Researcher: This site mixes exposed aromatic and aliphatic side chains with charged ones, so a binder must cover greasy surface without stranding a charge. The target is a SMODS and SLOG-associating 2TM effector domain-containing protein from Pseudomonadota.

Target: MDPNTEISNENVRLKRSNKPGGDLHPAISSELFWDEEHRRQSLDVVFKRAEDHALNAINWYLHAKRSKKNCAQFLRIGMIGSSAIAGLLPLLSQIFQNQLSSLSPAWTTVALGVAGVLMAIDKFFGCSNAWMRFIAAEHRIRQALHEFQMDYDIEQSKWMDNLPSSEQAQAMLSRCKAFISQVDTLILQETNEWLVEFQNAIKQKDKPAQAKPILPQ

Starting 63-residue minibinder: SEEKRRRLKELLKKAEEFLDKAIEENRELARNPSYGSSIELQRRLEKAGMEINFDIFIALLSD

Predicted starting complex, target first:
């Protein structure tokens, strides 16, 4: 890697801070000015960018969590409903023999089969496990975000109405960088948890299909 | 039954190859985290893993 090329690219993002008011979104970082007069505004931009990184991750987990929750609830309600129908059909057939004979015991078997398929779907796709995993990941990121927001408020209280020094700005930039890395680490931890679940599922499926059908009971 | 077993064995091998690659990608990203890449990696890996799981599920049901 050419260090002059890497330095030049970073300098473009930082040195272009002499052009206030640019509107290029991936190049918003190139609109940052670090002279004493603009330093506080630039810190607020970097803070917001770091905060948005975490908020985007939280929003992703919230939507993914809702989808997995709905999947798990639908499967559970379907399993309970199918089982209840299977249990009630013989009783209804016994009570209303003439009118319900078309609701033969074969429909009880179909209802139990549907319940078994829904259970197998839930087991193979892990909707309940994913829902819980996403709740935990979202919570960890929210905790980190609240702590980061508090740290920023604490630093701003030290500045009061003054402009931050170059040293204060660098310290806050380092905290923002650490926070972004922290959020990324939390996301990668969740990915690793999923990979372990996937690996365990493969091990179970790698057992020979030893004429052991998947029996719902 | 023999065709089902052969297909399932192929799918499990594909799943193991996917897993090895995904673990390495996750480790590489953890060593050199880049802005926004963690969620993109997760989205891609989950989609690919779901497709493999679906294929395995269908192979088990086709019997």
């Amino acid at each position: 890697m050419d260090p002059n090329t890497e330095i030049s690219n970073e300098n473009v993002r930082l040195k272009r801070s002499n052009k206030p008011g640019g509107d290029l979104h991936p190049a918003i970082s190139s609109e940052l000015f670090w002279d004493e007069e603009h330093r506080r505004q630039s810190l607020d931009v970097v803070f917001k960018r770091a905060e948005d990184h975490a908020l985007n991750a939280i929003n992703w987990y919230l939507h993914a969590k809702r989808s997995k929750k709905n999947c798990a609830q639908f499967l559970r309600i379907g399993m309970i409903g199918s089982s209840a129908i299977a249990g009630l059909l013989p009783l209804l057939s016994q009570i209303f023999q003439n009118q319900l004979s078309s609701l033969s015991p074969a429909w009880t078997t179909v209802a139990l089969g549907v319940a078994g398929v829904l259970m197998a779907i839930d087991k193979f796709f892990g909707c309940s496990n994913a829902w819980m995993r996403f709740i935990a990941a979202e919570h960890r990121i929210r905790q980190a975000l609240h702590e980061f927001q508090m740290d920023y408020d604490i630093e701003q209280s030290k500045w009061m109405d003054n402009l931050p020094s170059s040293e204060q700005a660098q310290a806050m930039l380092s905290r923002c960088k650490a926070f972004i890395s922290q959020v990324d680490t939390l996301i990668l931890q969740e990915t690793n948890e999923w990979l372990v679940e996937f690996q365990n599922a493969i091990k179970q499926k790698d057992k020979p299909a030893q004429a052991k059908p998947i029996l719902p009971q | 039954s023999e065709e089902k077993r052969r297909r399932l064995k192929e799918l499990l091998k594909k799943a193991e190859e996917f897993l090895d690659k995904a673990i390495e990608e996750n480790r590489e990203l953890a060593r050199n985290p880049s802005y926004g890449s963690s969620i993109e990696l997760q989205r891609r890996l989950e989609k690919a893993g779901m497709e493999i799981n679906f294929d395995i599920f269908i192979a088990l049901l086709s019997d």

Modeller: Every structure and outcome here is computed, and none is measured.

Researcher: Binder L29 rests on target L188, and binder L45 on target W194. Claim: L29I+L45Y improves binding. Agree or disagree?

Modeller: Disagree; predicted binding is far worse, with no reliable placement. Tyrosine may crowd W194, but either substitution could be responsible.

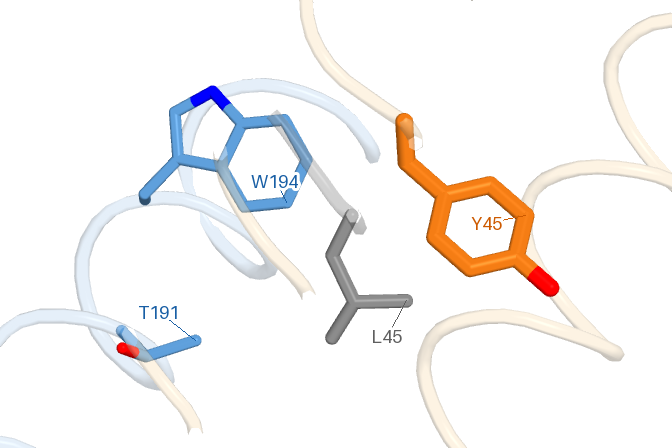
L45Y beside target T191 and W194, with the old side chain gray, the new orange and target residues blue. These views use one predicted model apiece and draw its polar contacts as dashes; the discussion ignores those that don't recur across predictions.

Researcher: Binder loop residue G36 grazes target H53. What should G36T do to binding?

Modeller: Probably weaken it. The pose becomes uncertain; perhaps the loop needs glycine's flexibility.

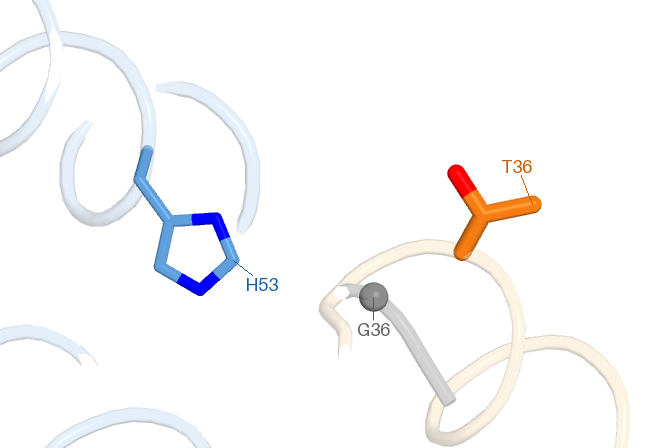
G36T beside target H53.

Researcher: Binder L60, in helix 2, lies against target F124. Would L60E help?

Modeller: Probably not; predicted binding is about unchanged. Glutamate forms a salt bridge with target K205, perhaps offsetting the lost packing. The starting design remains the current lead.

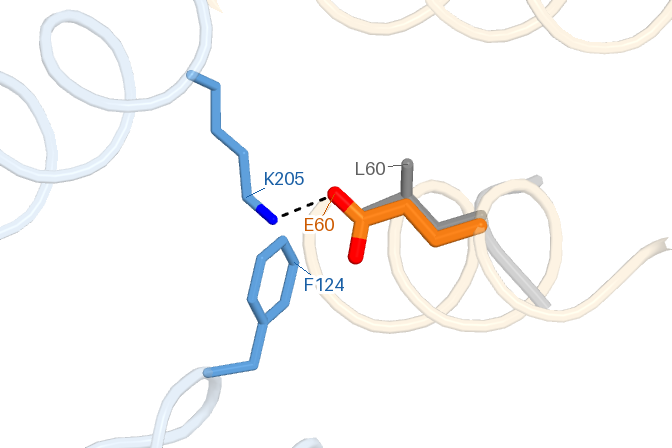
L60E beside target F124 and K205.

Researcher: Binder F18, in helix 1, meets target W194 and F198. Claim: F18L binds better.

Modeller: Disagree; it is predicted to bind worse, without a dependable pose. Leucine probably covers those aromatic residues less well than a broad ring does.

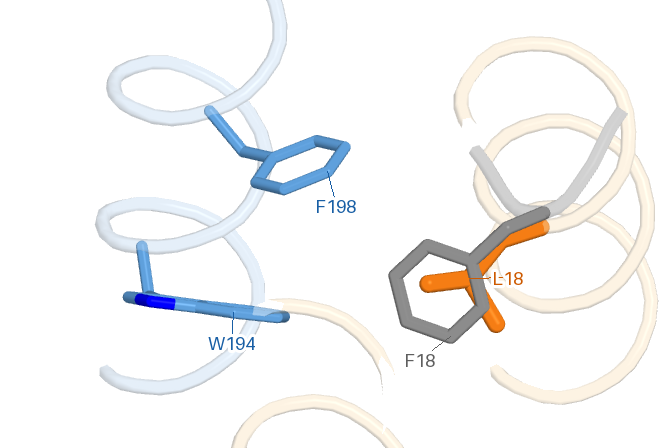
F18L laid onto the earlier pose, beside target W194 and F198.

Researcher: In binder helix 2, S38 hydrogen-bonds to target D184 and touches I187 and L188. Binder R43 meets target W60, and binder E46 pairs with target K68. What do you expect from S38A+R43K+E46H?

Modeller: Stronger predicted binding, making this the current lead. A38 keeps the packing without the hydrogen bond, K43 stays on W60, and H46 trades the salt bridge for target F134 and W194. A ring may suit those aromatic neighbours, but no substitution can be credited alone.

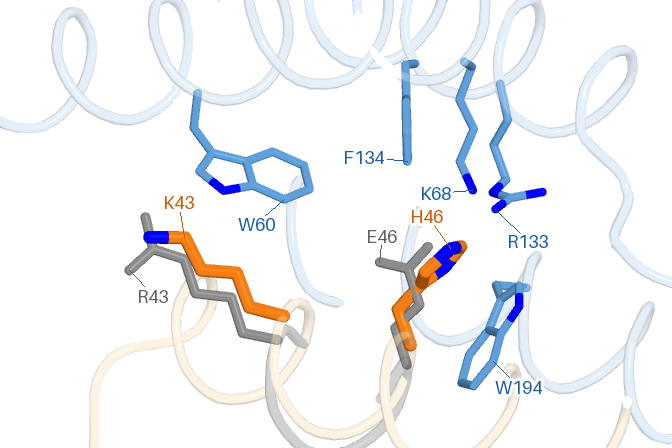
E46H+R43K among target W60, K68, R133, F134 and W194.

Researcher: In binder helix 1, N26 and L29 touch target T191 and L188, respectively. Would N26M+L29V be an improvement?

Modeller: Probably not; the prediction is worse. V29 keeps L188 and M26 spreads over target L188, T191, N192 and L195, but binder L45 loses target W194. That loss may outweigh the added coverage.

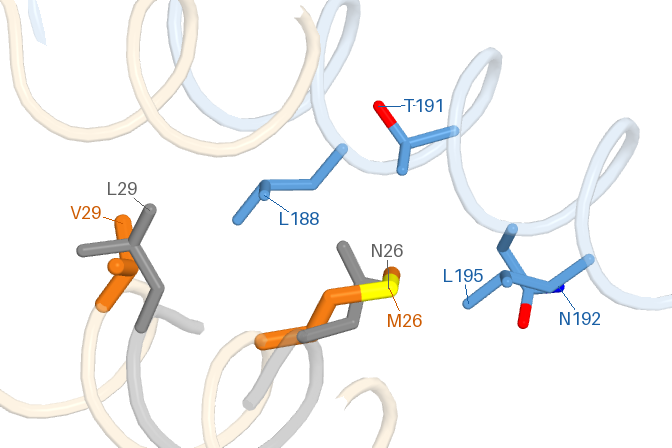
N26M+L29V beside target L188, T191, N192 and L195.

Researcher: Binder L45 sits on target W194 in the current lead. Claim: L45M makes a better binder.

Modeller: Disagree; modelled binding weakens. Methionine still reaches W194, while binder L12 gains target D206 and binder N26 loses target T191. Leucine's branched shape may seat the helices better.

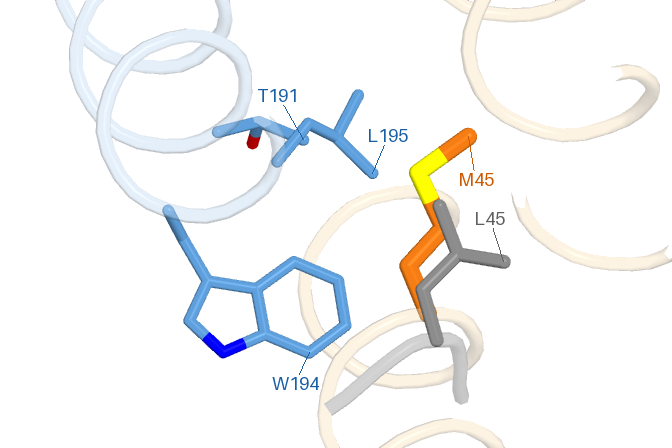
L45M beside target T191, W194 and L195.

Researcher: Binder L60 now has no consistent target partner. What should L60E do here?

Modeller: Probably strengthen binding, and it joins the current lead. E60 lies against target F124, while binder M50 loses target F125. These contacts don't explain the gain, but the earlier neutral result suggests that background matters.

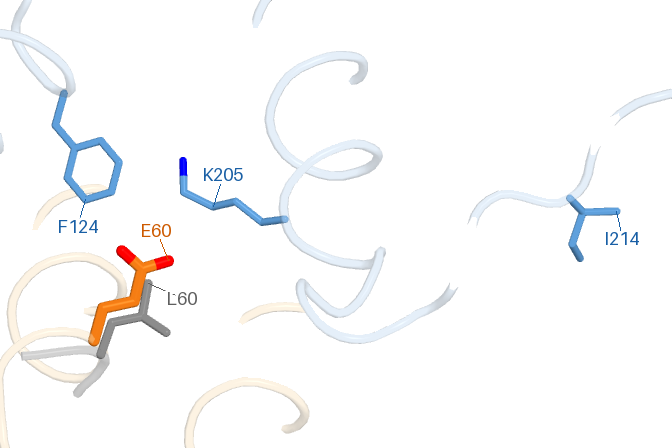
L60E beside target F124, K205 and I214.

Researcher: Binder Q42 touches target W60 and I187 and hydrogen-bonds to E190. Binder F57 covers target I121 and F124. Would Q42M+F57D help?

Modeller: Probably not; predicted binding is far worse, with no settled pose. Methionine cannot keep that hydrogen bond, and aspartate brings charge to a greasy patch. Either could hurt.

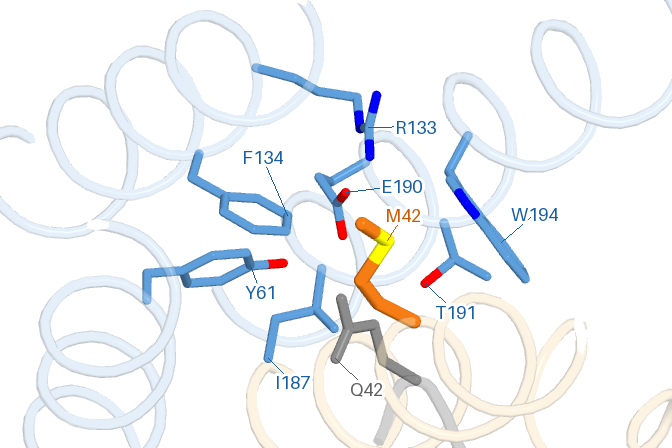
Q42M laid onto the earlier pose, near target I187, E190 and W194.

Researcher: Claim: Q42R alone, replacing that same partner of target E190, improves binding.

Modeller: Disagree; it is predicted to be far worse. No trustworthy pose emerges, so contacts offer no explanation.

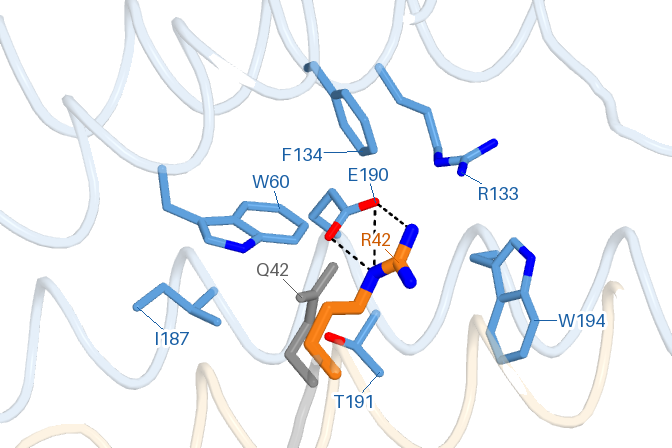
Q42R near target W60, R133, E190 and W194.

Researcher: Binder A15, in helix 1, nestles against target F198 and I202. What do you expect from A15Y?

Modeller: Much weaker predicted binding. Tyrosine only brushes I202. Binder F18 loses target W194 and F198, and binder L19 shifts from target L195 to I202. Despite new contacts nearby, the bulky ring seems to pry the helix from its seat.

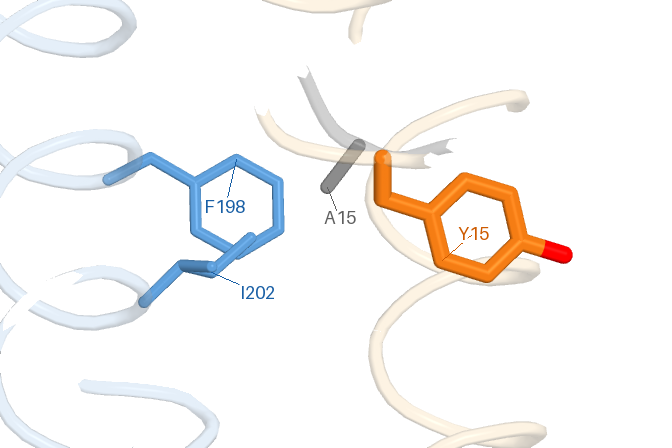
A15Y beside target F198 and I202.

Researcher: Binder I39 contacts target W60 and I187. Would I39L make the binder better?

Modeller: Probably not; the prediction is about level. Leucine keeps only W60, binder H46 loses target F134, and binder M50 regains target F125. These shifts may cancel, and I39 stays.

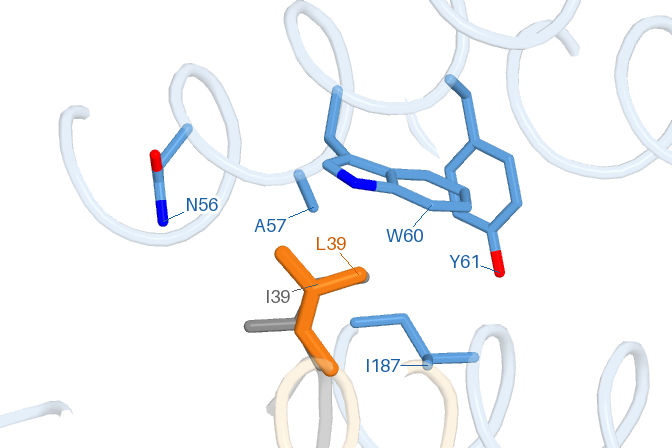
I39L near target A57, W60 and I187.

Researcher: Binder F18 meets target W194 and F198, binder F57 meets target I121 and F124, and binder E60 also touches F124. Claim: F18L+F57W+E60F binds better.

Modeller: Disagree; computed binding is far worse and the placement unreliable. F18L is already unfavorable alone, and the two larger side chains may add crowding around F124.

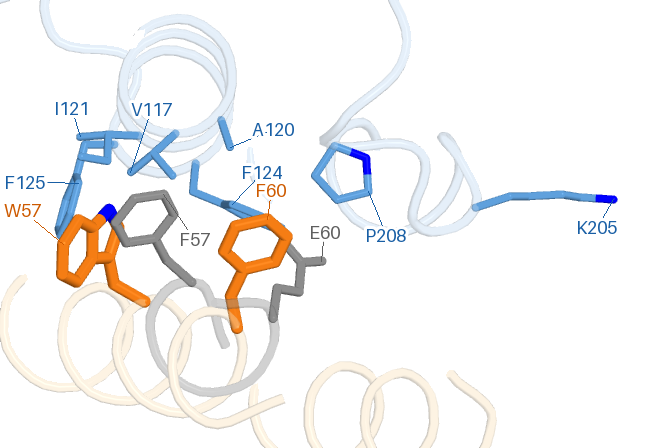
F57W+E60F near target I121, F124, F125 and K205.

Researcher: Binder L19 spans target L195, F198 and Q199. What should L19A do to binding?

Modeller: Probably nothing, so L19 stays. Alanine keeps F198 and Q199, while binder I23 takes over L195 and binder D20 hydrogen-bonds to Q199. The neighbours appear to compensate.

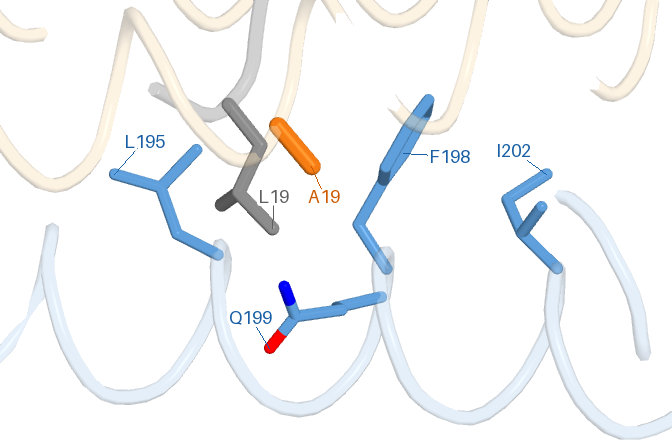
L19A beside target L195, F198, Q199 and I202.

Researcher: Would F57Y improve on the binder phenylalanine facing target I121 and F124?

Modeller: Probably not; predicted binding is worse. Both contacts persist, and binder M50 and N53 gain target F125 and F124, respectively. The contacts don't explain the decline, though burying a hydroxyl may be costly.

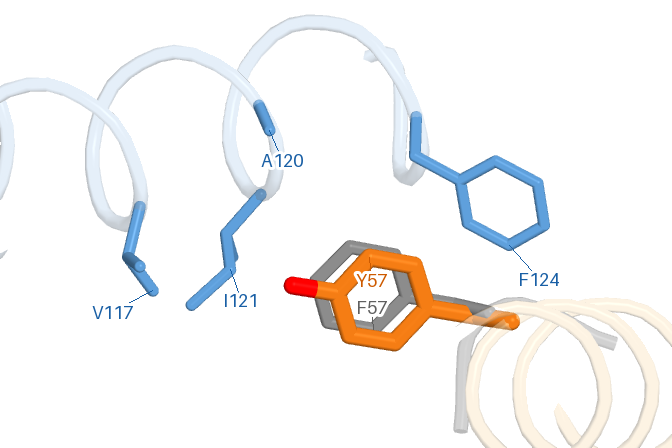
F57Y beside target V117, A120, I121 and F124.

Researcher: Binder Q42 still meets target W60, I187 and E190, and binder N53 touches target F198. Claim: Q42R+N53Q beats the current lead.

Modeller: Agree; it is predicted to bind better, and both carry forward. R42 forms a salt bridge with E190 and lies along target W60, T191 and W194, despite the target's positive R133 nearby. Q53 keeps F198, while binder A22 and H46 lose target L195 and W194, respectively. Q42R alone is far worse in the same background, so N53Q makes the difference, perhaps by letting the helix settle to accommodate arginine. Its effect alone is unknown.

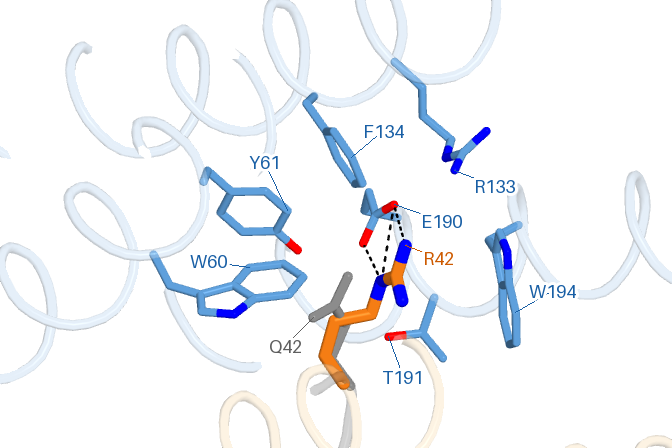
Q42R among target W60, R133, E190, T191 and W194.

Researcher: Binder N26 touches target T191. What do you expect from N26W?

Modeller: Probably no change in binding, so N26 stays. Tryptophan covers target L188, T191, N192 and L195 and hydrogen-bonds to the L188 backbone. As in the design with M26, broader contact brings no predicted gain.

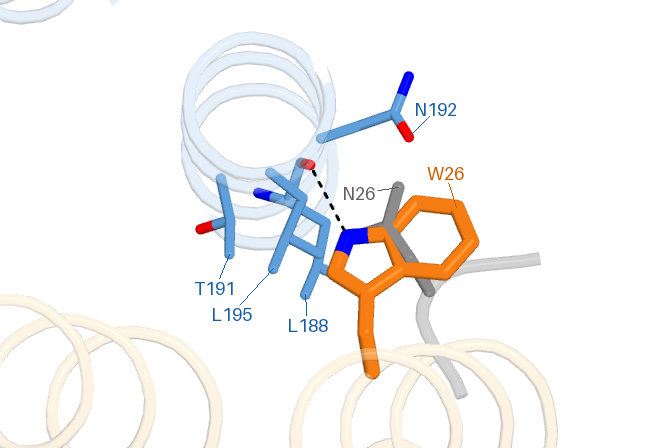
N26W beside target L188, T191, N192 and L195.

Researcher: Binder F57 now covers target I121, F124 and F125. Would F57V help?

Modeller: Probably not; the prediction is about the same, and F57 stays. Valine touches only F124. Given the tyrosine result in an earlier background, nonpolar character may matter more here than size.

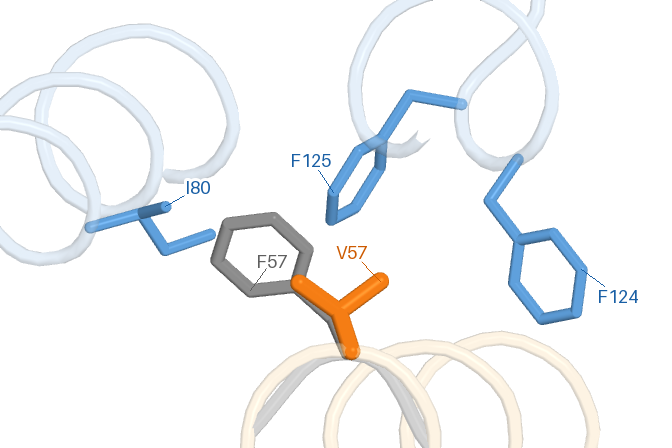
F57V, with the old binder laid onto the new pose, beside target I80, F124 and F125.

Researcher: Which design is best overall?

Modeller: The one carrying S38A+Q42R+R43K+E46H+N53Q+L60E. It is predicted to bind far better than the start, with a confidently modelled interface: SEEKRRRLKELLKKAEEFLDKAIEENRELARNPSYGSAIELRKRLHKAGMEIQFDIFIAELSD

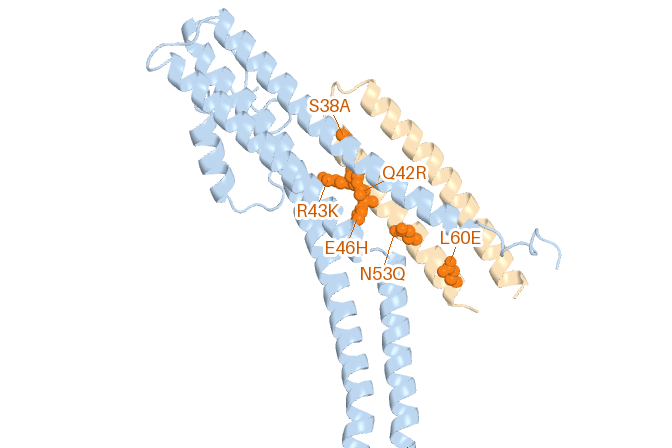
The final complex, with the target pale blue, the binder pale orange and substituted side chains as orange spheres.

Researcher: What does this target want from a binder?

Modeller: On binder helix 1, the predictions favor small A15 against target F198 and I202, and aromatic F18 against target W194 and F198. On helix 2, they favor leucine at 45 on W194 and a nonpolar residue at 57 on target F124. Binder A38, K43 and H46 are favored as a set. Charges depend on context: binder R42 pairs with target E190 but helps only alongside binder Q53, and binder E60, which ends up paired with target K205, helps only once that set is present.

Binder positions 19, 26 and 39 tolerate some change. The predictions argue against bulk at 15, losing the ring at 18, threonine for the loop glycine at 36, methionine at 45 and polar groups at 57.